The target was phosphoribosylglycinamide formyltransferase from Chloroflexota.

Target sequence: MAEQLRELARRIALALPETTESSDHNPAHSAFKVRDKTFCWFLNNHHGDGRIALVMKGMPGAQGVLVDADPARFFVPPYVGHKGWIGLRLDLPDVDWDQAEMLLTEAWRATAPKRVAALLEAAGPRP

Starting nanobody, numbered sequentially rather than by an antibody scheme: EVQLVESGGGLVQAGGSLRLSCVASGITIDSNFFAWYRQPPGNERDWVATIMIFSTKYADSVKGRFTVSRDNAKNTLYLQMNSLEPEDTATYYCWDTYNQIWGQGTLVTVSS

Here is the predicted structure of the unmutated complex.
């Protein structure tokens, strides 16, 4: 189960321009980085919490809205929660992968340099 | 080597429909994000749509008229264009966002 969920997260994250994956000293975890800056972690039982989750950089105000709307699925992650990062559980039934993809892409966009972010949007890549 | 080859362009009357194809080789169409861009004659290239793993985004000018889809069995990306307008006249390109590879383009001309 955890590796299947990790693979879905990897398909999204590694499709984003200039994104790489690192274990950051834990082979059960993935850090997804753009230009060496982490925008998302895949975490399996982090600090024994019994969750499989994405922890993603959040847009201003998004953490509060998401956690208030669905506290079973969204949580304030430790260590980075004070920075507005968003925890999303993947180990519940009926994970909304459209929403996960959007949040992960927004985290990447907020972290990527403007030139890199433009590769995905209306500014367009050069041939 | 990775290649993208567009086809299906042509002349169509305003209000008509056309489906473009982008056949991939050297990569599977069910991974990566792919995009459609278009370049009107004498103008810069404009973004049309991006298909991601689970969702698809469209430029405001084409929302509700254009649809992107994947056919994994044929390793092909489609752009279904309905309710075509003369302003849709352009060379259409598919784009592999991760590998940064363009196709050769296919010309669409929409006549009044």
């Amino acid at each position: 189960m955890a590796e299947q969920l990790r693979e879905l997260a990897r398909r999204i994250a590694l499709a984003l321009p200039e994104t790489t994956e690192s274990s950051d000293h834990n082979p059960a975890h993935s850090a997804f980085k753009v230009r060496d800056k982490t925008f998302c972690w895949f975490l399996n039982n982090h600090h024994g919490d019994g969750r499989i989750a994405l922890v993603m950089k959040g847009m201003p105000g998004a953490q509060g809205v998401l956690v208030d709307a669905d506290p079973a699925r969204f949580f304030v992650p430790p260590y980075v929660g004070h920075k507005g990062w968003i925890g999303l559980r993947l180990d519940l039934p009926d994970v909304d992968w459209d929403q996960a993809e959007m949040l992960l892409t927004e985290a990447w966009r907020a972290t990527a340099p403007k030139r890199v972010a433009a590769l995905l949007e209306a500014a367009g890549p050069r041939p | 080597e990775v290649q993208l080859v567009e086809s299906g362009g042509g002349l169509v009357q305003a209000g008509g429909s056309l489906r473009l194809s982008c056949v991939a080789s050297g990569i599977t169409i069910d991974s990566n994000f792919f995009a459609w861009y278009r370049q009107p004659p004498g103008n810069e290239r404009d973004w049309v749509a991006t298909i991601m793993i689970f969702s698809t985004k469209y430029a405001d000018s084409v929302k509700g008229r254009f649809t992107v889809s994947r056919d994994n069995a044929k390793n092909t990306l489609y752009l279904q264009m309905n309710s075509l307008e003369p302003e849709d006249t352009a060379t259409y390109y598919c784009w592999d966002t991760y590998n940064q590879i363009w196709g050769q383009g296919t010309l669409v001309t929409v006549s009044s």

All structures and binding outcomes described here were computed, and none was measured experimentally.

## Variant 1: S55F

The predicted verdict on S55F was that binding worsened greatly. In the binder's CDR2 loop, S55 had hydrogen-bonded to target E101 through both backbone and side chain. Phenylalanine replaced the hydroxyl with a bulky ring, which probably disrupted this arrangement, and the binder could no longer be placed reliably. The starting design remained the current lead.

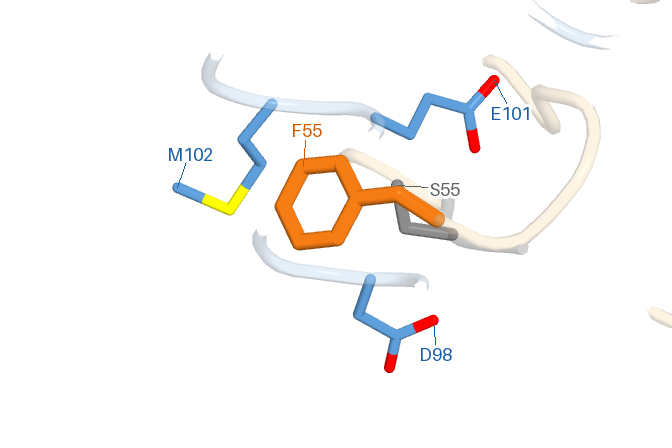
S55F near target D98, E101 and M102, with the old side chain gray, the new one orange and target residues blue. Throughout, dashed lines are the polar contacts of just the one model drawn; some don't hold up in repeat predictions, and the text doesn't count them.

## Variant 2: M52H, W95Y, T97F

The M52H, W95Y and T97F variant showed sharply reduced predicted binding and was dropped. Binder M52 had rested against target E101, while in CDR3, W95 had met target P125 and T97 had met P17 and L120. No dependable complex emerged, and no single change could be blamed.

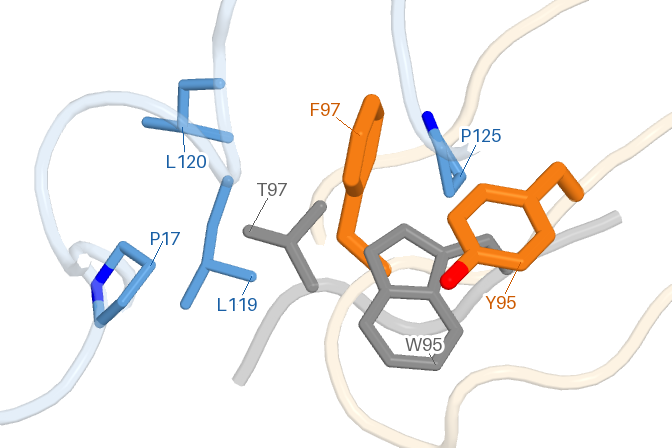
T97F and W95Y beside target P17, L119, L120 and P125.

## Variant 3: F33L, I53F, F54I

The computed outcome of F33L, I53F and F54I was a large loss of binding, so none was kept. Binder F33 in CDR1 had contacted target A15, L16 and L120, while I53 and F54 in CDR2 converged on target I12. All three positions stayed hydrophobic, yet the binding mode became uncertain, suggesting that shape also mattered.

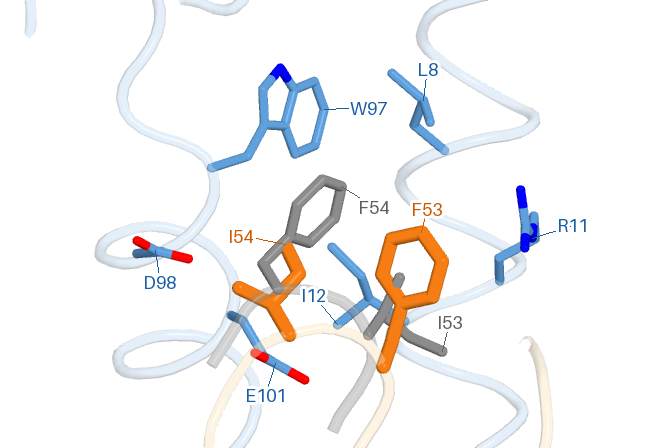
F54I and I53F among target L8, R11, I12, W97, D98 and E101.

## Variant 4: F54L

According to the prediction, the F54L variant bound far worse than the current lead. Binder F54 had nestled against target I12, W97, D98 and E101. Leucine is smaller and lacks a flat aromatic face, so it probably filled this site poorly. The variant had no well-defined position on the target and was discarded.

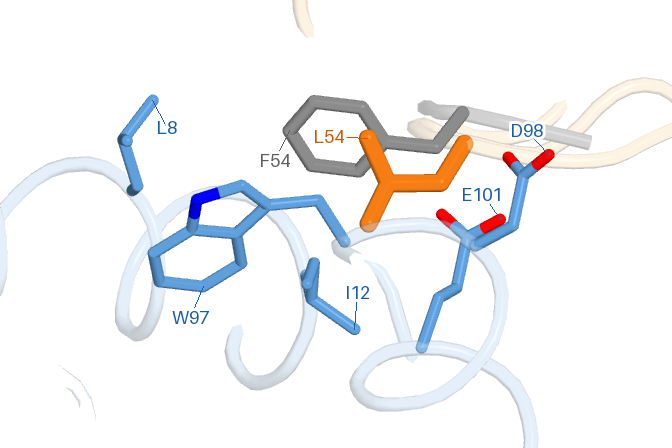
F54L, laid onto the earlier design's pose, with target L8, I12, W97, D98 and E101.

## Variant 5: F54Q

With F54Q, modelled binding deteriorated severely, and again no trustworthy complex formed. Glutamine can donate hydrogen bonds to acids such as target D98 and E101, but this apparently could not replace the ring's nonpolar contact with target I12 and W97. The binder kept F54.

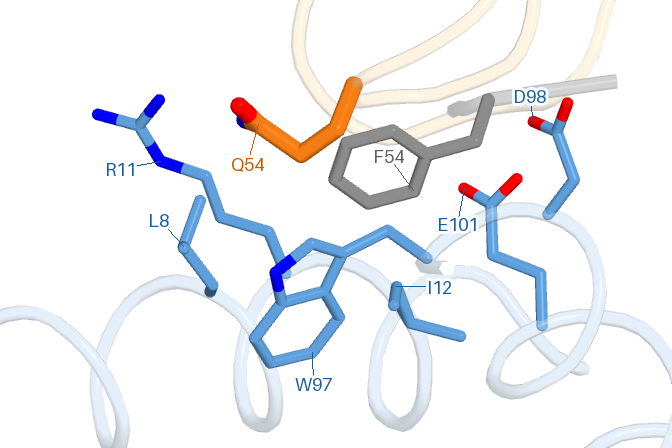
F54Q among target L8, R11, I12, W97, D98 and E101.

## Variant 6: I53A

For I53A, the computed verdict was much weaker binding. Binder I53 had lain against R11 and I12 on a target helix, with its backbone bonded to target E101. Alanine could offer the same backbone, so the absence of a reliable complex pointed to a need for the larger side chain. The change was rejected.

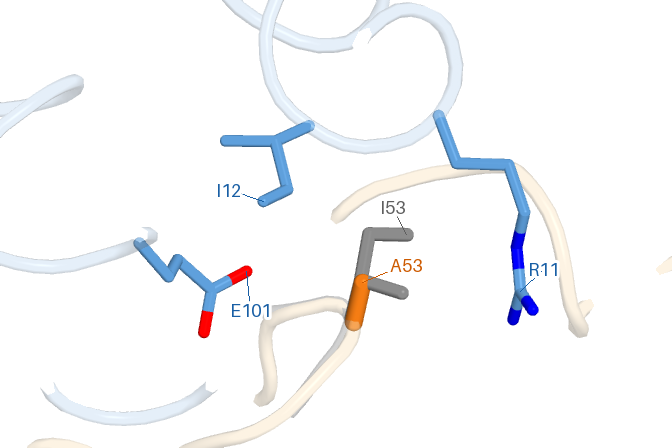
I53A beside target R11, I12 and E101.

## Variant 7: F33W

The F33W variant showed improved predicted binding and became the current lead. Like phenylalanine, tryptophan contacted target L16 and L120, but it gave up A15 and reached T105 and P127. Its larger ring seemed better suited to spanning this largely nonpolar surface between helices. Binder framework residue W47 also gained contact with target G124 and P125, while binder W95 lost P125.

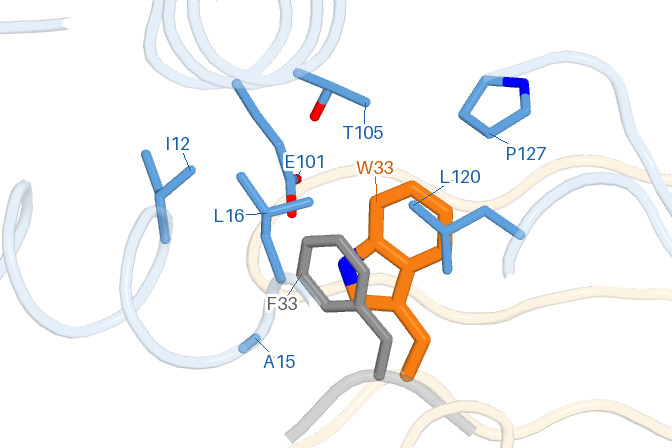
F33W with nearby target residues, including A15, L16, T105, L120 and P127.

## Variant 8: S31W, I53R, F54V

The modelled outcome of S31W, I53R and F54V was a steep loss of binding, with no credible placement. Binder S31 had only grazed target A15, whereas I53 lay against target R11, I12 and A15, and F54 against L8, I12 and W97. A positive charge beside target R11 and the missing ring were both plausible causes, but could not be separated. The current lead stood.

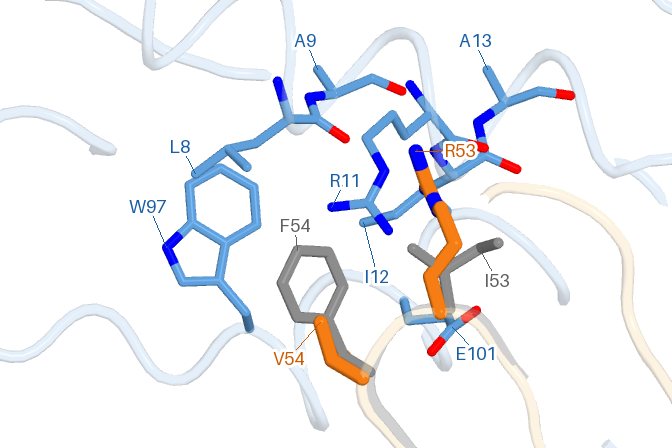
I53R and F54V, laid onto the earlier design's pose, near target L8, R11, I12, W97 and E101.

## Variant 9: T97S

The T97S variant was predicted to bind about as well as the current lead and was not adopted. Binder T97 now only brushed target L119 and L120, and serine still brushed L120, so threonine's methyl group seemed to contribute little. Binder W95 gained contact with target A123 without evident benefit.

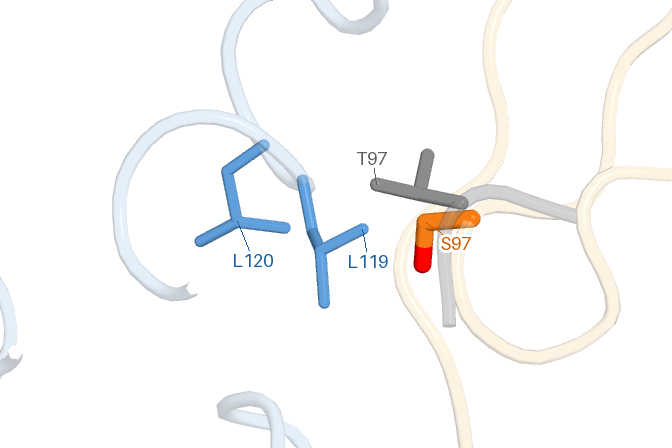
T97S beside target L119 and L120.

## Variant 10: I53L

With I53L, predicted binding deteriorated sharply. Leucine preserved the contacts with target R11 and I12 and the backbone bond to E101, but lost A15, and neighbouring binder F54 lost target L8. Because the two side chains are isomers, the likely cause was their different branching. Isoleucine was retained.

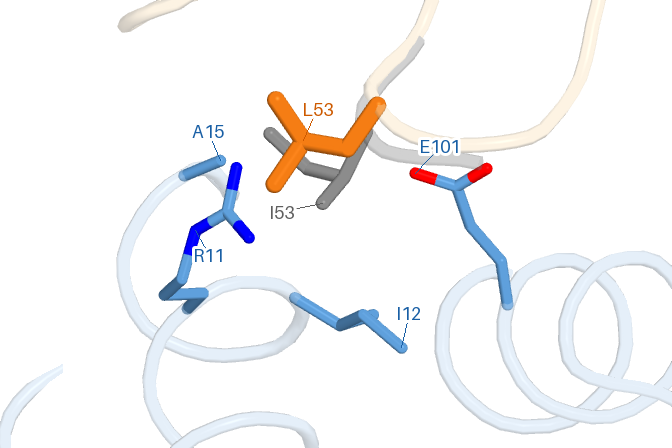
I53L beside target R11, I12, A15 and E101.

## Variant 11: I53D

The modelled verdict on I53D was far weaker binding, with no convincing complex, and the change was dropped. Aspartate might have paired with target R11, but isoleucine had also covered target I12 and A15. Burying a charge against those nonpolar residues would probably have been costly.

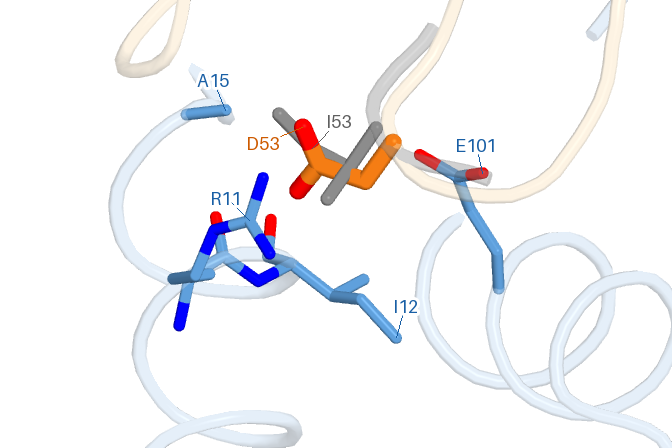
I53D, laid onto the earlier design's pose, with target R11, I12, A15 and E101.

## Variant 12: W33F, K57S, Q100L

The W33F, K57S and Q100L variant showed greatly reduced computed binding and was set aside. Binder position 33 regained target A15 but lost T105 and P127. In CDR2, position 57 left target M102 and merely skimmed A122 and A123, while L100 in CDR3 met target L119 more fully. Binder Y37 lost its hydrogen bond to the target A123 backbone, and binder W47 lost target G124 and P125. Undoing F33W probably contributed, although the other changes may have too.

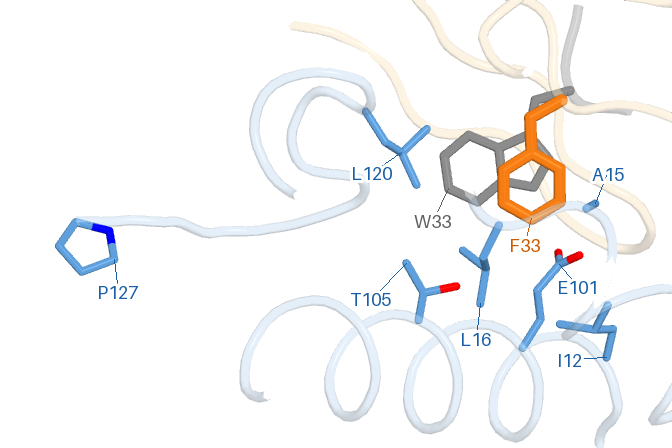
W33F with nearby target residues, including A15, L16, T105, L120 and P127.

## Variant 13: M52G

The predicted outcome of M52G was a loss of binding, so methionine stayed. It had leaned on target E101, which glycine scarcely reached. Binder W33 picked up E101 and the framework contacts shifted, but binder F54 lost target L8. Removing the side chain may have both left a gap and loosened CDR2.

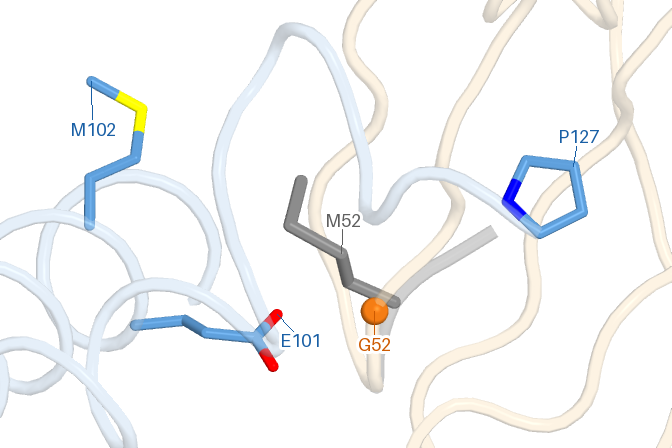
M52G near target E101, M102 and P127.

## Variant 14: S31V

According to the prediction, the S31V variant bound much like the current lead, and it was not carried forward. Serine and valine each made only glancing contact with target A15, consistent with a CDR1 position at the rim of the interface.

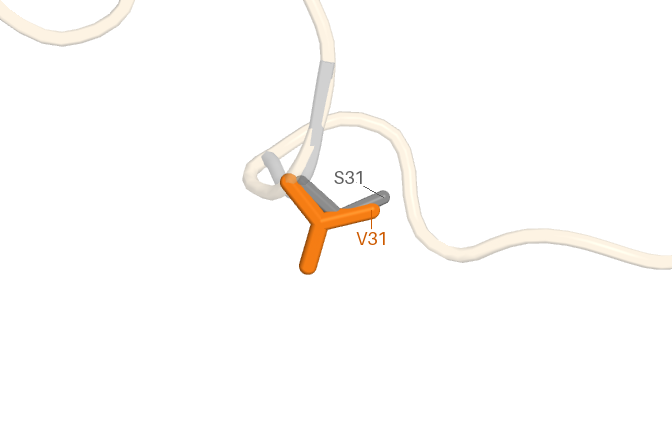
S31V, with no target residue close enough to be drawn.

## Variant 15: Q100F

With Q100F, computed binding deteriorated, and the change was rejected. Binder Q100 had lightly touched target L119, whereas phenylalanine settled against it. That seemingly favorable hydrophobic pairing did not explain the loss.

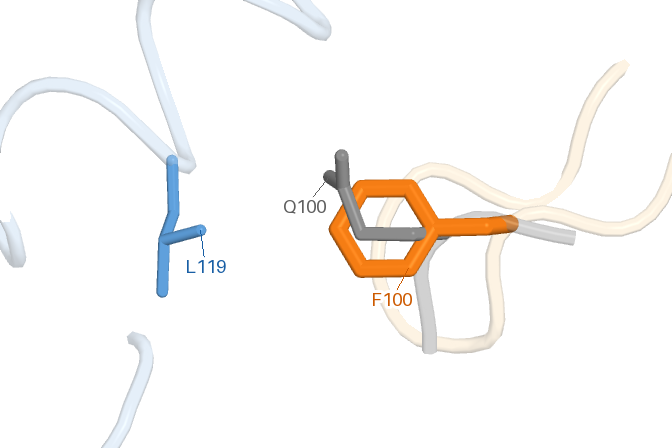
Q100F beside target L119.

## Variant 16: S31K, N32Y, M52R

For S31K, N32Y and M52R, the predicted verdict was improved binding, and all three entered the current lead. Binder K31 remained marginal, but Y32 rested on target A15, where asparagine had made no lasting contact. Binder R52 lay against target E101 as methionine had, now offering a complementary charge. Elsewhere, binder S55, W95 and T97 gained target D98, A123 and L120, respectively, while Y37 lost a hydrogen bond to target A122 and W47 lost target G124. The ring and the charge were both plausible contributors, but neither was tested alone.

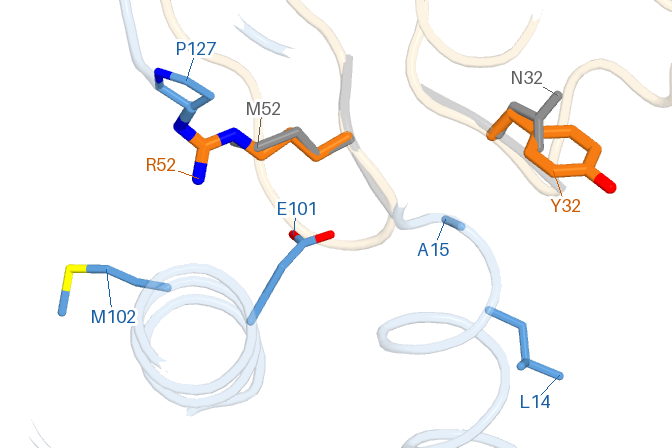
M52R and N32Y with target L14, A15, E101, M102 and P127.

## Variant 17: Y32H, I53L, Y98S

The Y32H, I53L and Y98S variant showed much poorer modelled binding, lacked a reliable placement and was discarded. All three original binder residues, including Y98 in CDR3, had contacted target A15. I53L was a likely culprit given its earlier effect alone, though losing the tyrosines may have added to the damage.

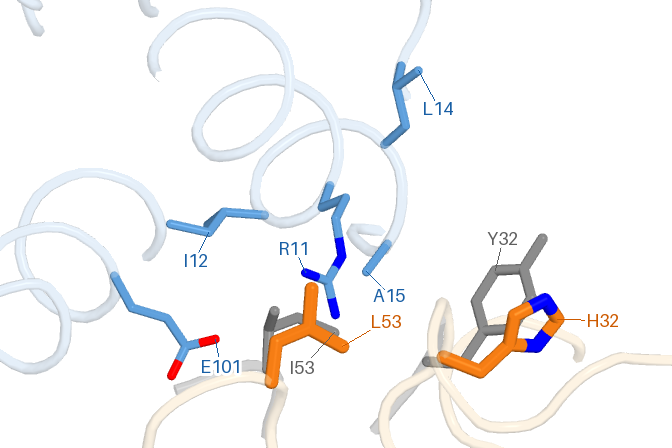
I53L and Y32H beside target R11, I12, L14, A15 and E101.

## Variant 18: T97S

The computed outcome of T97S in this background was a gain in binding, making it the current lead. Serine touched target L120 more faintly than threonine had. Binder W33 gained target A123, and Y37 shifted from A123 to A122, hydrogen-bonding to its backbone. Binder Y98 and W102 lost target A15 and A123, respectively. The smaller side chain may have let its neighbours resettle, an advantage not seen before positions 31, 32 and 52 changed.

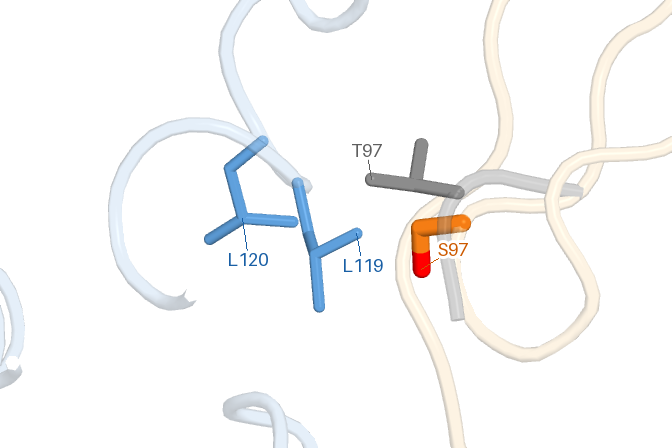
T97S beside target L119 and L120.

## Variant 19: I29V, K57E, Y98H

The I29V, K57E and Y98H variant was predicted to bind better than the current lead and replaced it. Binder positions 29 and 98 had no persistent target contact before or after. Binder K57 had skimmed target P125, R126 and P127, while E57 skimmed only P125. Binder W95 gained target L120, and W47 lost target A123. Reversing the charge near target R126 may have helped, but the contacts offered no clear explanation.

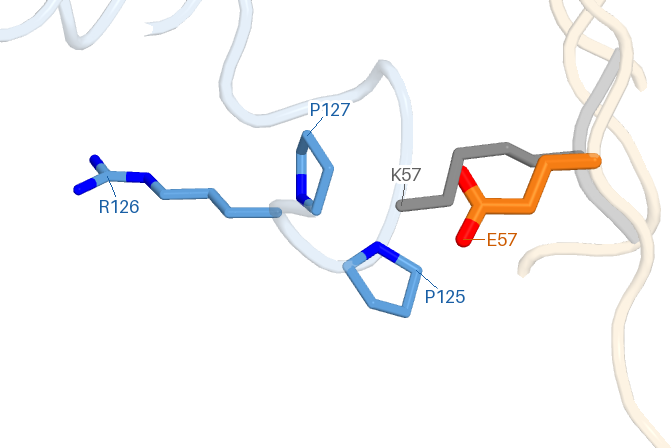
K57E near target P125, R126 and P127.

## What the target wants from a binder

Variant 19 was the best design overall, with far better predicted binding than the start. It carried I29V, S31K, N32Y, F33W, M52R, K57E, T97S and Y98H.

Final sequence: EVQLVESGGGLVQAGGSLRLSCVASGITVDKYWFAWYRQPPGNERDWVATIRIFSTEYADSVKGRFTVSRDNAKNTLYLQMNSLEPEDTATYYCWDSHNQIWGQGTLVTVSS

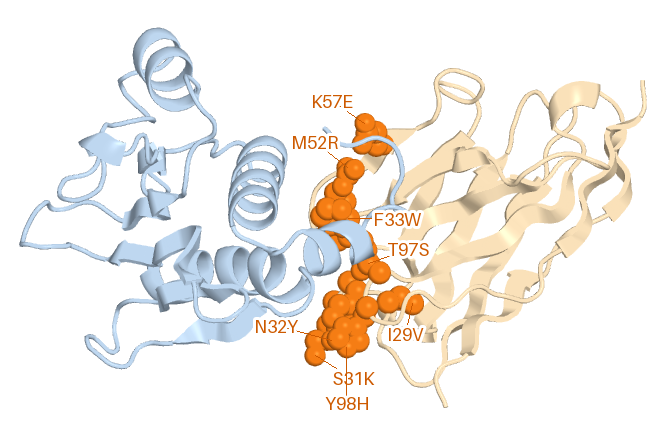
The final complex, with the target pale blue, the binder pale orange and side chains that differ from the start as orange spheres.

Above all, the predictions favored preserving binder I53, F54 and S55, each of which made a backbone hydrogen bond to target E101. Position 53 called for isoleucine's particular shape against target R11, I12 and A15. Position 54 suited an aromatic ring against target L8, I12 and W97, and position 55 a small hydroxyl side chain that also bonded to E101.

Around this core, the predictions favored tryptophan at binder position 33, spanning target L16, T105 and L120. Binder Y32 against target A15 and R52 against target E101 were supported only as part of a group, and the benefit of a small serine at 97 depended on background. Binder Y37, W47, T50, W95, Q100 and W102 completed the interface, holding the target stretch from L119 to P125 through aromatic contacts and hydrogen bonds to its backbone.

The predictions disfavored every replacement tried at binder positions 53 and 54, even leucine, as well as phenylalanine at 55 or 100 and glycine at 52. Throughout, they appeared to reward a close match in shape more than added hydrophobic bulk.